The binder covered a patch of strands, neighbouring loops and one side of a helix on a family 2 glycosyl transferase from Acetivibrio thermocellus, of which the sequence here may be a single domain. The binder was an antibody Fv with a heavy chain (HC) and a light chain (LC), each numbered sequentially. All structures were computed, and each mutation's effect was inferred from those predictions, not measured.

Target sequence: MYDKPLVSVIIPTFNREKLLPKTIDSVINQTYENWELLIVDDKSTDDTKKVVMDYAKKDNRIKYLLNNGNKGPGAARNFGINNCNGKYIAFLDSDDQWLKNH

Starting design: VH: QVQLLESGGKLVKPGGSLRLSCAASGFTFSNHFMIWIRQAPGKGLEWISYITSKGGRIIYADSLMGRFTISRDNAKNSLYLQMNSLRTEDTAVYYCAREEFVAIGPDGLFLVIAHWGQGTLVTVSS VL: DIVMTQSPLSLPVTPGEPASISCRSSQSLLHELIGNLLEWYLQKPGQSPQLLIYLVSNRFSGVPDRFSGSGSGTDFTLKISRVEAEDAGVYYCMQSLQYPETFGGGTKVEIK

Here is the predicted structure of the unmutated complex.
């Protein structure tokens, strides 16, 4: 367990099976290691869930959440906030990358 | 309106035990991290412990030496602090507080201690 | 634990005059992802504490703009540009970089 606070990275996503791997890899490659990654799926119809679950098998900091409430990125962000354990939250879009030290 | 009401503070002998409660209303309790903070009479503030909204993480100040246990019952909108092996230096007003997310730019949120109860006095004395 | 040291311990101020409170930490409060994790709280006489400033310089909702914070690393300052009677109380700095989170010893602001 780290002395420093847990950071929750929240990625709202919808139909991003092809884009998510690069985004998830950017979080894994962070120099700050005390994080959790919540990928909040806004009812995707492609293989988004499968992609995320494959990552979650390899790294227990990565979690899949299905947004069972209102649709939209704002509602998906709120669902992630209400289910996170971090004292600090970083939002990341499903097609963005979290830069290693910038 | 947000309300936090602590209860259970009383006079207790050294070595005794006491359970404090905090009743929450006016907000969705299960969506918020909660904290206990204490203040000895005439002294400053001391952070004691926090618990995440679903109880997934709990952190204590090292000075408690495992004597205190924080817990929550989200169905009852209640936060608890079980205090064992009480010492005279545990004499304080105990505050229940709610953390709140504030924005730090467009892509970040940060927890601050935004809402505090009125406190309950615990006196540990022979 | 990170030790937070405040000065002065007591600060008598004439209404309308500025006030300045210093807070020093035993190690840098800079978080590599977030910034300097330093907060200011006010406890008015007979009341529970209230948040004034977070992340060094951000005023919490409803806090008047006469309150300002500055600093970095280990040295931080809270300023009140023109003190009002309602500003009386004990001011605490707090670090949230490491557990346990820790408060300074307090600075009592008294209105002359």
């Amino acid at each position: 367990m780290y002395d420093k606070p847990l950071v929750s990275v929240i990625i709202p996503t919808f139909n991003r099976e092809k884009l998510l791997p690069k985004t998830i890899d950017s979080v894994i490659n962070q120099t700050y290691e005390n994080w959790e990654l919540l990928i909040v799926d806004d009812k995707s119809t492609d293989d988004t869930k499968k992609v995320v679950m494959d990552y979650a098998k390899k790294d227990n900091r990565i979690k899949y959440l299905l947004n069972n409430g209102n649709k939209g990125p704002g509602a998906a962000r709120n669902f992630g906030i209400n289910n996170c354990n971090g004292k600090y939250i970083a939002f990341l879009d499903s097609d963005d990358q979290w830069l290693k030290n910038h | 309106q947000v309300q936090l009401l602590e209860s259970g503070g009383k006079l207790v002998k050294p070595g005794g035990s006491l359970r404090l409660s905090c009743a929450a209303s006016g907000f969705t309790f299960s969506n918020h991290f909660m904290i206990w903070i204490r203040q000895a009479p005439g002294k400053g503030l001391e952070w004691i412990s926090y618990i995440t909204s679903k109880g997934g993480r709990i952190i204590y100040a090292d000075s408690l030496m495992g004597r205190f246990t924080i817990s929550r019952d989200n169905a009852k909108n209640s936060l608890y602090l079980q205090m064992n092996s009480l010492r005279t230096e545990d004499t304080a007003v105990y505050y229940c507080a709610r953390e709140e997310f504030v924005a730090i730019g467009p892509d970040g949120l940060f927890l601050v201690i935004a809402h505090w109860g009125q406190g309950t006095l615990v006196t540990v004395s022979s | 634990d990170i030790v937070m040291t405040q000065s002065p311990l007591s600060l008598p101020v004439t209404p309308g005059e500025p006030a300045s409170i210093s807070c020093r930490s035993s190690q840098s409060l800079l978080h590599e992802l977030i910034g300097n994790l330093l907060e200011w709280y006010l406890q008015k006489p007979g009341q529970s504490p209230q948040l004034l400033i977070y992340l060094v310089s951000n005023r919490f909702s409803g806090v008047p703009d006469r309150f300002s914070g500055s600093g970095s690393g280990t040295d931080f300052t809270l300023k009140i540009s023109r003190v009002e009677a309602e500003d009386a109380g004990v001011y605490y700095c707090m670090q949230s970089l490491q557990y346990p989170e820790t408060f300074g010893g307090g600075t009592k602001v008294e209105i002359k």

Design 1 carried HC D107A in CDR-H3, where Asp107 formed a backbone hydrogen bond with target Phe91. The mutation was predicted to be neutral, and the starting design remained the running best. Alanine kept the bond, which needed no particular side chain.

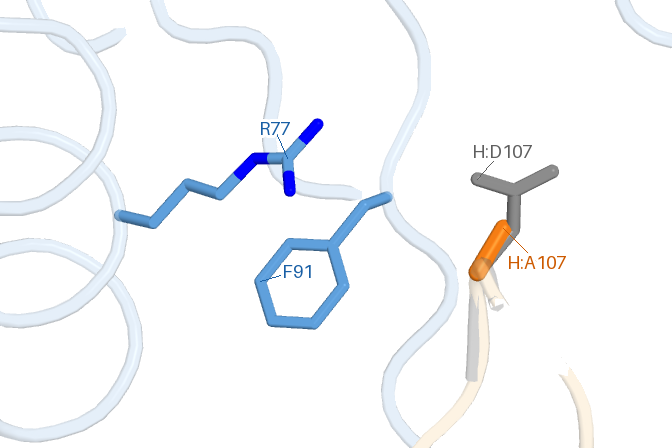
HC D107A near target Arg77 and Phe91, with the old side chain gray, the new one orange and target residues blue. Here and below, any dashes link polar atoms that lie close in one sampled model; only those that persist from model to model count as bonds in the text.

Design 2, LC L37N, replaced a CDR-L1 leucine that lay against target Tyr88. Predicted binding was essentially unchanged. Asparagine made no lasting contact, and LC Glu32 left target Tyr32, so these contacts appeared dispensable.

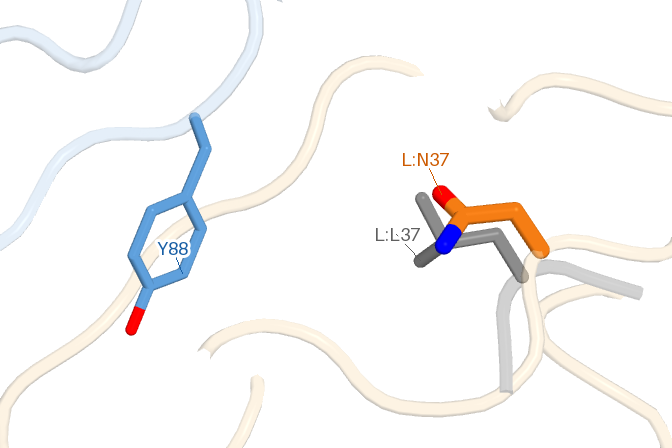
LC L37N beside target Tyr88.

In design 3, HC L109V altered a CDR-H3 leucine that nestled against target Ile81, Ile89 and Phe91 and hydrogen-bonded to Ile89, backbone to backbone. This was predicted to destabilize the complex. No reliable binding arrangement emerged; the shorter, beta-branched valine may have failed to reach across this hydrophobic patch.

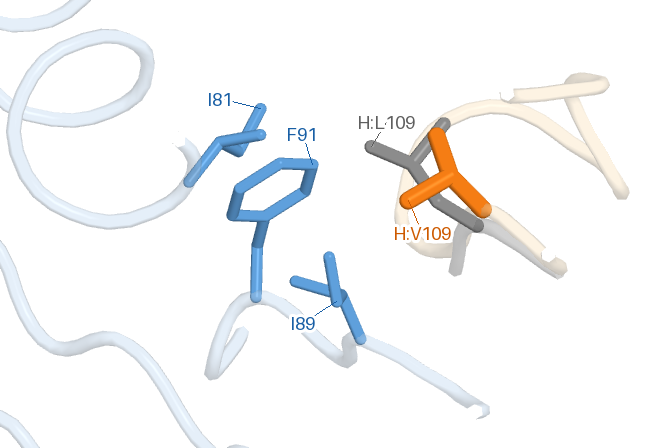
HC L109V with target Ile81, Ile89 and Phe91.

Design 4 combined HC L111R/LC L97Y. In CDR-H3, Leu111 rested on target Lys87 and paired with its backbone, while CDR-L3 Leu97 only grazed target Lys4 and Pro5. The pair was predicted to improve binding and became the running best. Arg111 kept the Lys87 contacts and added hydrogen bonding to the backbone of target Gly86, and Tyr97 lay along Lys4 and hydrogen-bonded to it. Either new polar contact could have helped.

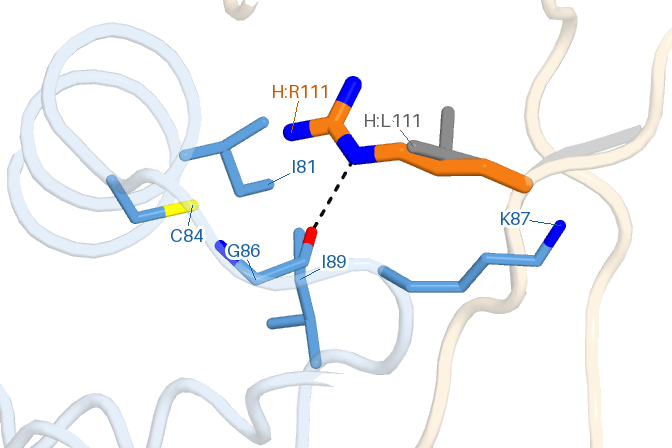
HC L111R near target Cys84, Gly86 and Lys87.

Design 5 introduced HC S30G at a CDR-H1 serine with no persistent target contact. The predicted effect was neutral. Glycine also stayed clear of the target, consistent with a position outside the interface.

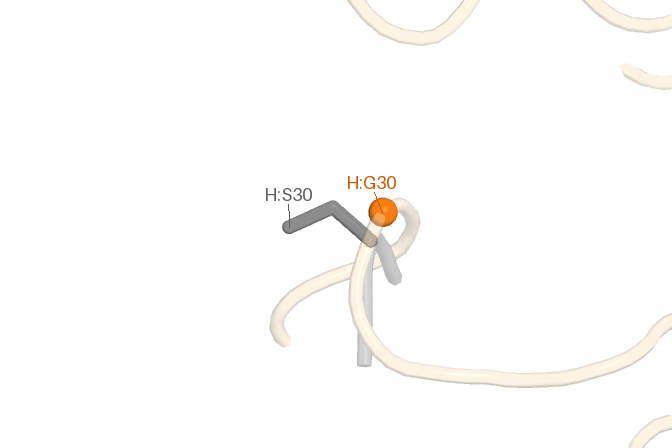
HC S30G, with no target residue close enough to be drawn.

In design 6, HC R111F replaced the arginine that engaged target Gly86 and Lys87. Predicted binding was much weaker. Phenylalanine kept the backbone pairing with Lys87 and touched target Ile89, but lost the Gly86 bond. A rigid ring with no hydrogen-bond donor probably suited this loop poorly, despite the added hydrophobic contact.

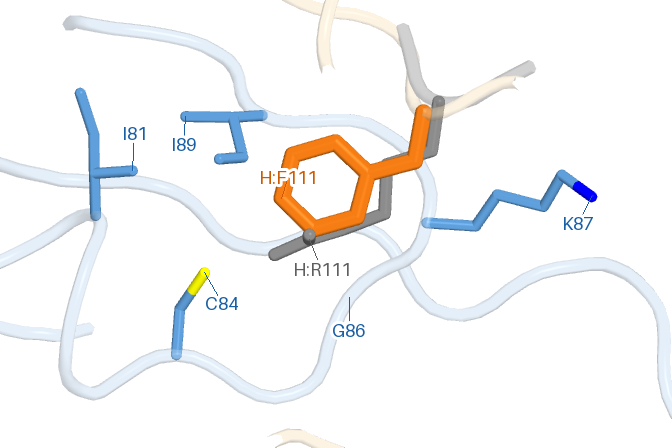
HC R111F among target Gly86, Lys87 and Ile89.

Design 7, HC R111L, exchanged the same Gly86-bound arginine for the original leucine while retaining LC Tyr97. The reversion was predicted to impair binding. Leucine preserved the Lys87 contacts but could not bond to Gly86. This isolated a contribution from arginine, plausibly its guanidinium donating to a backbone carbonyl.

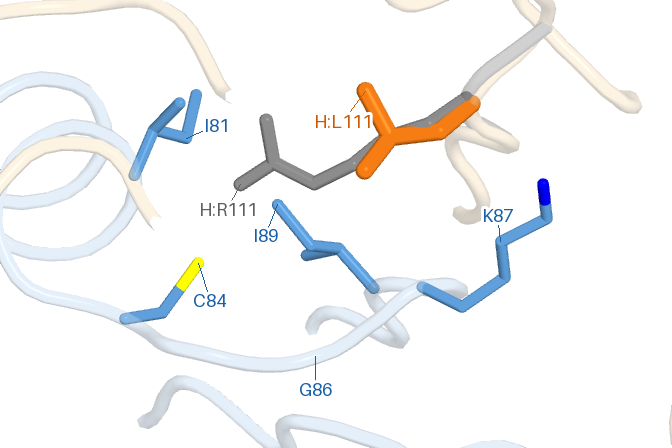
HC R111L near target Gly86, Lys87 and Ile89.

Design 8 paired HC D107G/LC L33G. Asp107 had its backbone bond to target Phe91, and CDR-L1 Leu33 sat against target Val7, Tyr32 and Trp98. Together the mutations were predicted to be deleterious. Gly107 kept its bond, but Gly33 merely brushed target Tyr88 and Lys100, and LC His31 and Glu32 both lost Tyr32. Since alanine had been tolerated at HC 107, lost CDR-L1 packing was the likelier cause, although either glycine could have loosened its loop.

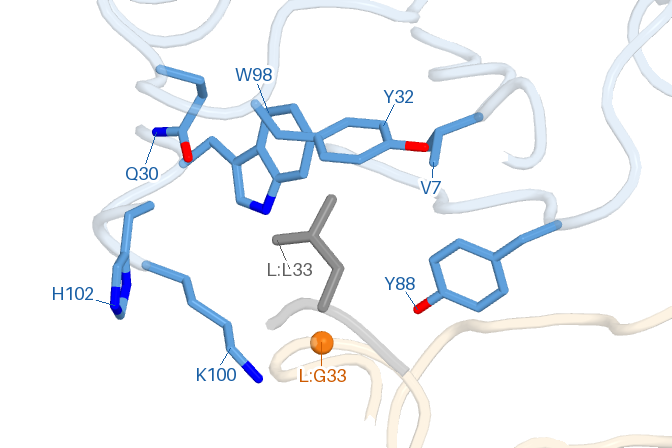
LC L33G with target Val7, Tyr32, Tyr88, Trp98 and Lys100.

With HC G108L, design 9 added a side chain to a CDR-H3 glycine that only skimmed target Tyr88, Ile89 and Phe91. Predicted binding was about the same. Leucine reached target Ala90, but HC Ile104 lost Tyr88 and HC Leu109 lost Ile81, so the bulk may simply have traded some contacts for others.

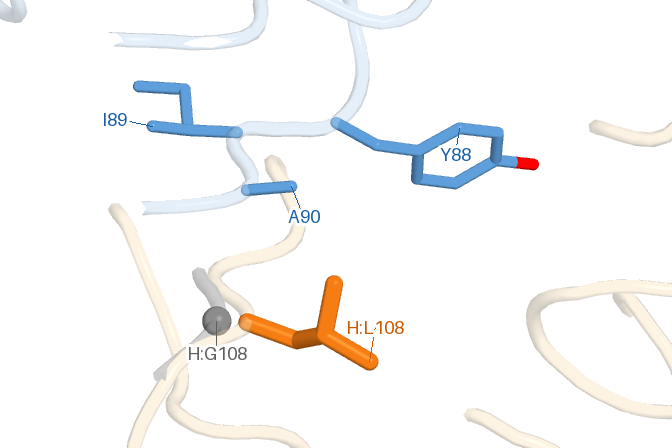
HC G108L beside target Tyr88, Ile89 and Ala90.

Design 10, LC E101Q, removed the charge from a CDR-L3 glutamate that formed a salt bridge with target Lys87. It was predicted to stabilize the complex and became the running best. Glutamine hardly touched Lys87, and LC His31 gained contact with target Pro5. The contacts did not readily explain the gain. Possibly, with HC Glu99 already paired to Lys87, another carboxylate cost more to desolvate than it returned.

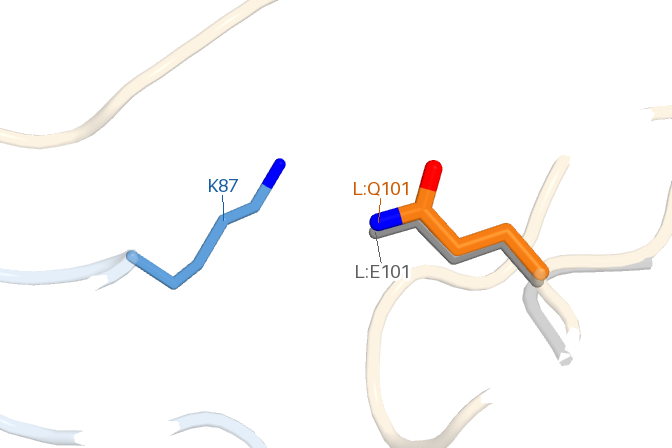
LC E101Q beside target Lys87.

Design 11 applied HC R111L to this new background, where Arg111 still engaged target Gly86 and Lys87. Predicted binding was weaker. Leucine again held Lys87 and gave up Gly86, supporting the same role for arginine with either residue at LC 101.

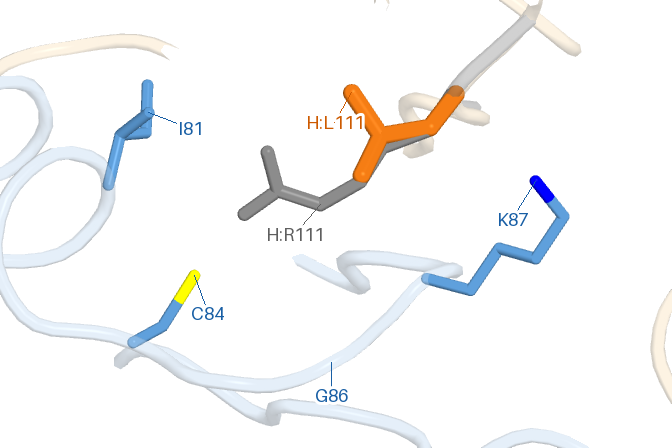
HC R111L near target Cys84, Gly86 and Lys87.

Design 12 carried HC D107N/LC Y99F. Both old residues made backbone hydrogen bonds, Asp107 with target Phe91 and CDR-L3 Tyr99 with target Asp3. The combination was predicted to be neutral. Both bonds survived, suggesting that neither the aspartate's charge nor the tyrosine's hydroxyl mattered much.

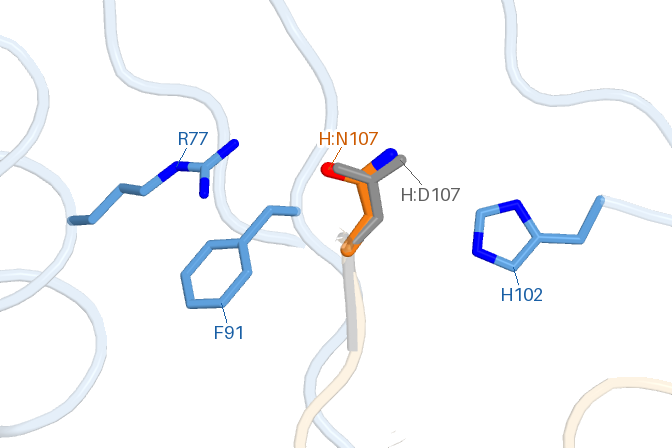
HC D107N near target Arg77, Phe91 and His102.

In design 13, HC L109H/LC L37M changed the leucine seated on target Ile81, Ile89 and Phe91, along with one that by now scarcely reached target Pro5. The pair was predicted to impair binding. Met37 settled against Pro5, while His109 kept the backbone bond and the Phe91 contact but lost the packing against both isoleucines. A polar imidazole on a hydrophobic patch was the probable cause, though it was not tested alone.

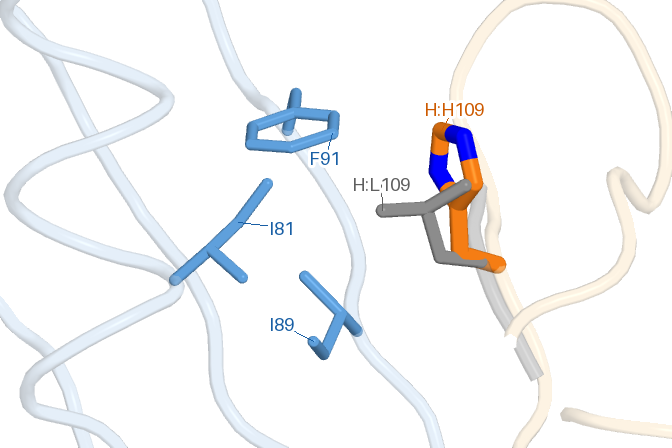
HC L109H with target Ile81, Ile89 and Phe91.

Design 14 combined HC L109P/LC E39Y. Leu109 supplied the same packing and its backbone bond to target Ile89, and CDR-L1 Glu39 was at the margin of target Lys87. The complex was predicted to be strongly destabilized, and the model could not place the binder with confidence. Proline has no amide hydrogen and restricts the backbone, so it may have broken the pairing with Ile89. The bulky tyrosine could also have contributed.

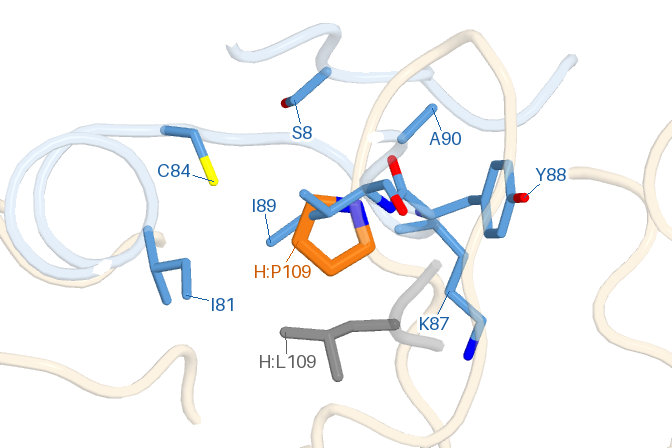
HC L109P, laid onto the earlier design's pose, near target Ile81, Tyr88, Ile89 and Ala90.

Design 15 introduced HC D107E/LC L33V, where Asp107 bonded to the backbone of target Phe91 and Leu33 lay against target Tyr32 and Trp98. Predicted binding hardly moved. Glu107 kept its bond and formed a salt bridge with target Arg77, while Val33 retained both aromatic partners and added target Tyr88. A smaller hydrophobic residue thus seemed adequate at LC 33, and the salt bridge brought no evident net gain.

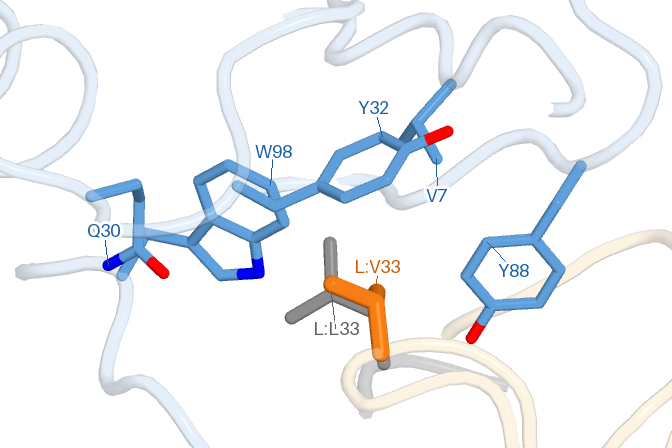
LC L33V with target Tyr32, Tyr88 and Trp98.

Design 16, HC G108E, replaced the glycine lying loosely beside target Tyr88, Ile89 and Phe91. The mutation was predicted to be beneficial and gave a new running best. Glutamate lay against Tyr88 and hydrogen-bonded to both it and target His102, while HC Arg57 gained a bond to the backbone of target Tyr2. Because leucine had been neutral here in an earlier background, the polar contacts probably mattered more than filling space.

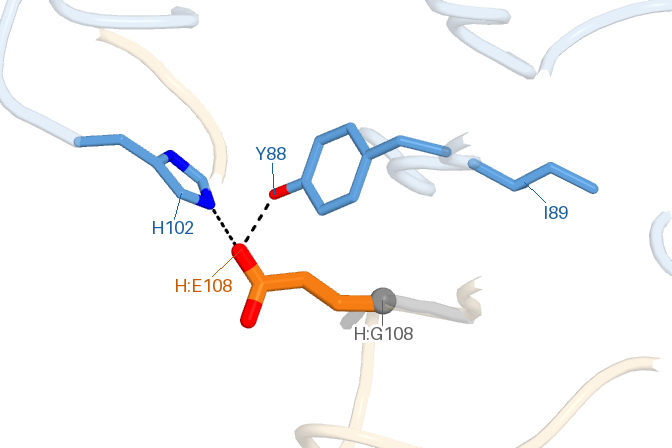
HC G108E with target Tyr88, Ile89 and His102.

Design 16 was the best overall, carrying HC G108E/HC L111R/LC L97Y/LC E101Q. Its interface was modelled with confidence, and its predicted binding was much stronger than that of the starting design.

Final design: VH: QVQLLESGGKLVKPGGSLRLSCAASGFTFSNHFMIWIRQAPGKGLEWISYITSKGGRIIYADSLMGRFTISRDNAKNSLYLQMNSLRTEDTAVYYCAREEFVAIGPDELFRVIAHWGQGTLVTVSS VL: DIVMTQSPLSLPVTPGEPASISCRSSQSLLHELIGNLLEWYLQKPGQSPQLLIYLVSNRFSGVPDRFSGSGSGTDFTLKISRVEAEDAGVYYCMQSYQYPQTFGGGTKVEIK

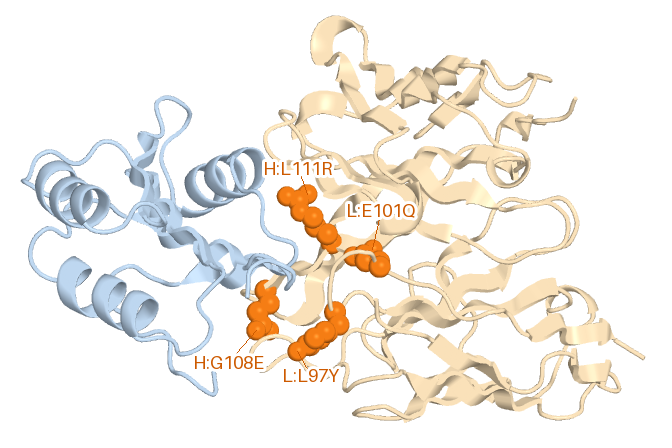
The whole final complex, with the target pale blue, the binder pale orange and side chains that differ from the start as orange spheres.

On this target, the predictions favored a CDR-H3 whose backbone at HC 107, 109 and 111 paired with target Phe91, Ile89 and Lys87. They favored leucine at HC 109 for the hydrophobic patch of Ile81, Ile89 and Phe91, flanked by polar side chains: glutamate at HC 108 for target Tyr88 and His102, and arginine at HC 111 for the Gly86 backbone. Target Lys87 kept its salt bridge to HC Glu99, with neutral glutamine preferred over glutamate at LC 101. A hydrophobic side chain at LC 33 suited target Tyr32 and Trp98, and LC Tyr97 engaged target Lys4, though its separate benefit was not established. HC 30, HC 107 and LC 37 appeared tolerant.

The predictions argued against valine at HC 109 and against leucine or, especially, phenylalanine at HC 111. Histidine or proline at HC 109 and glycine at LC 33 also looked best avoided, although each was seen only alongside another mutation.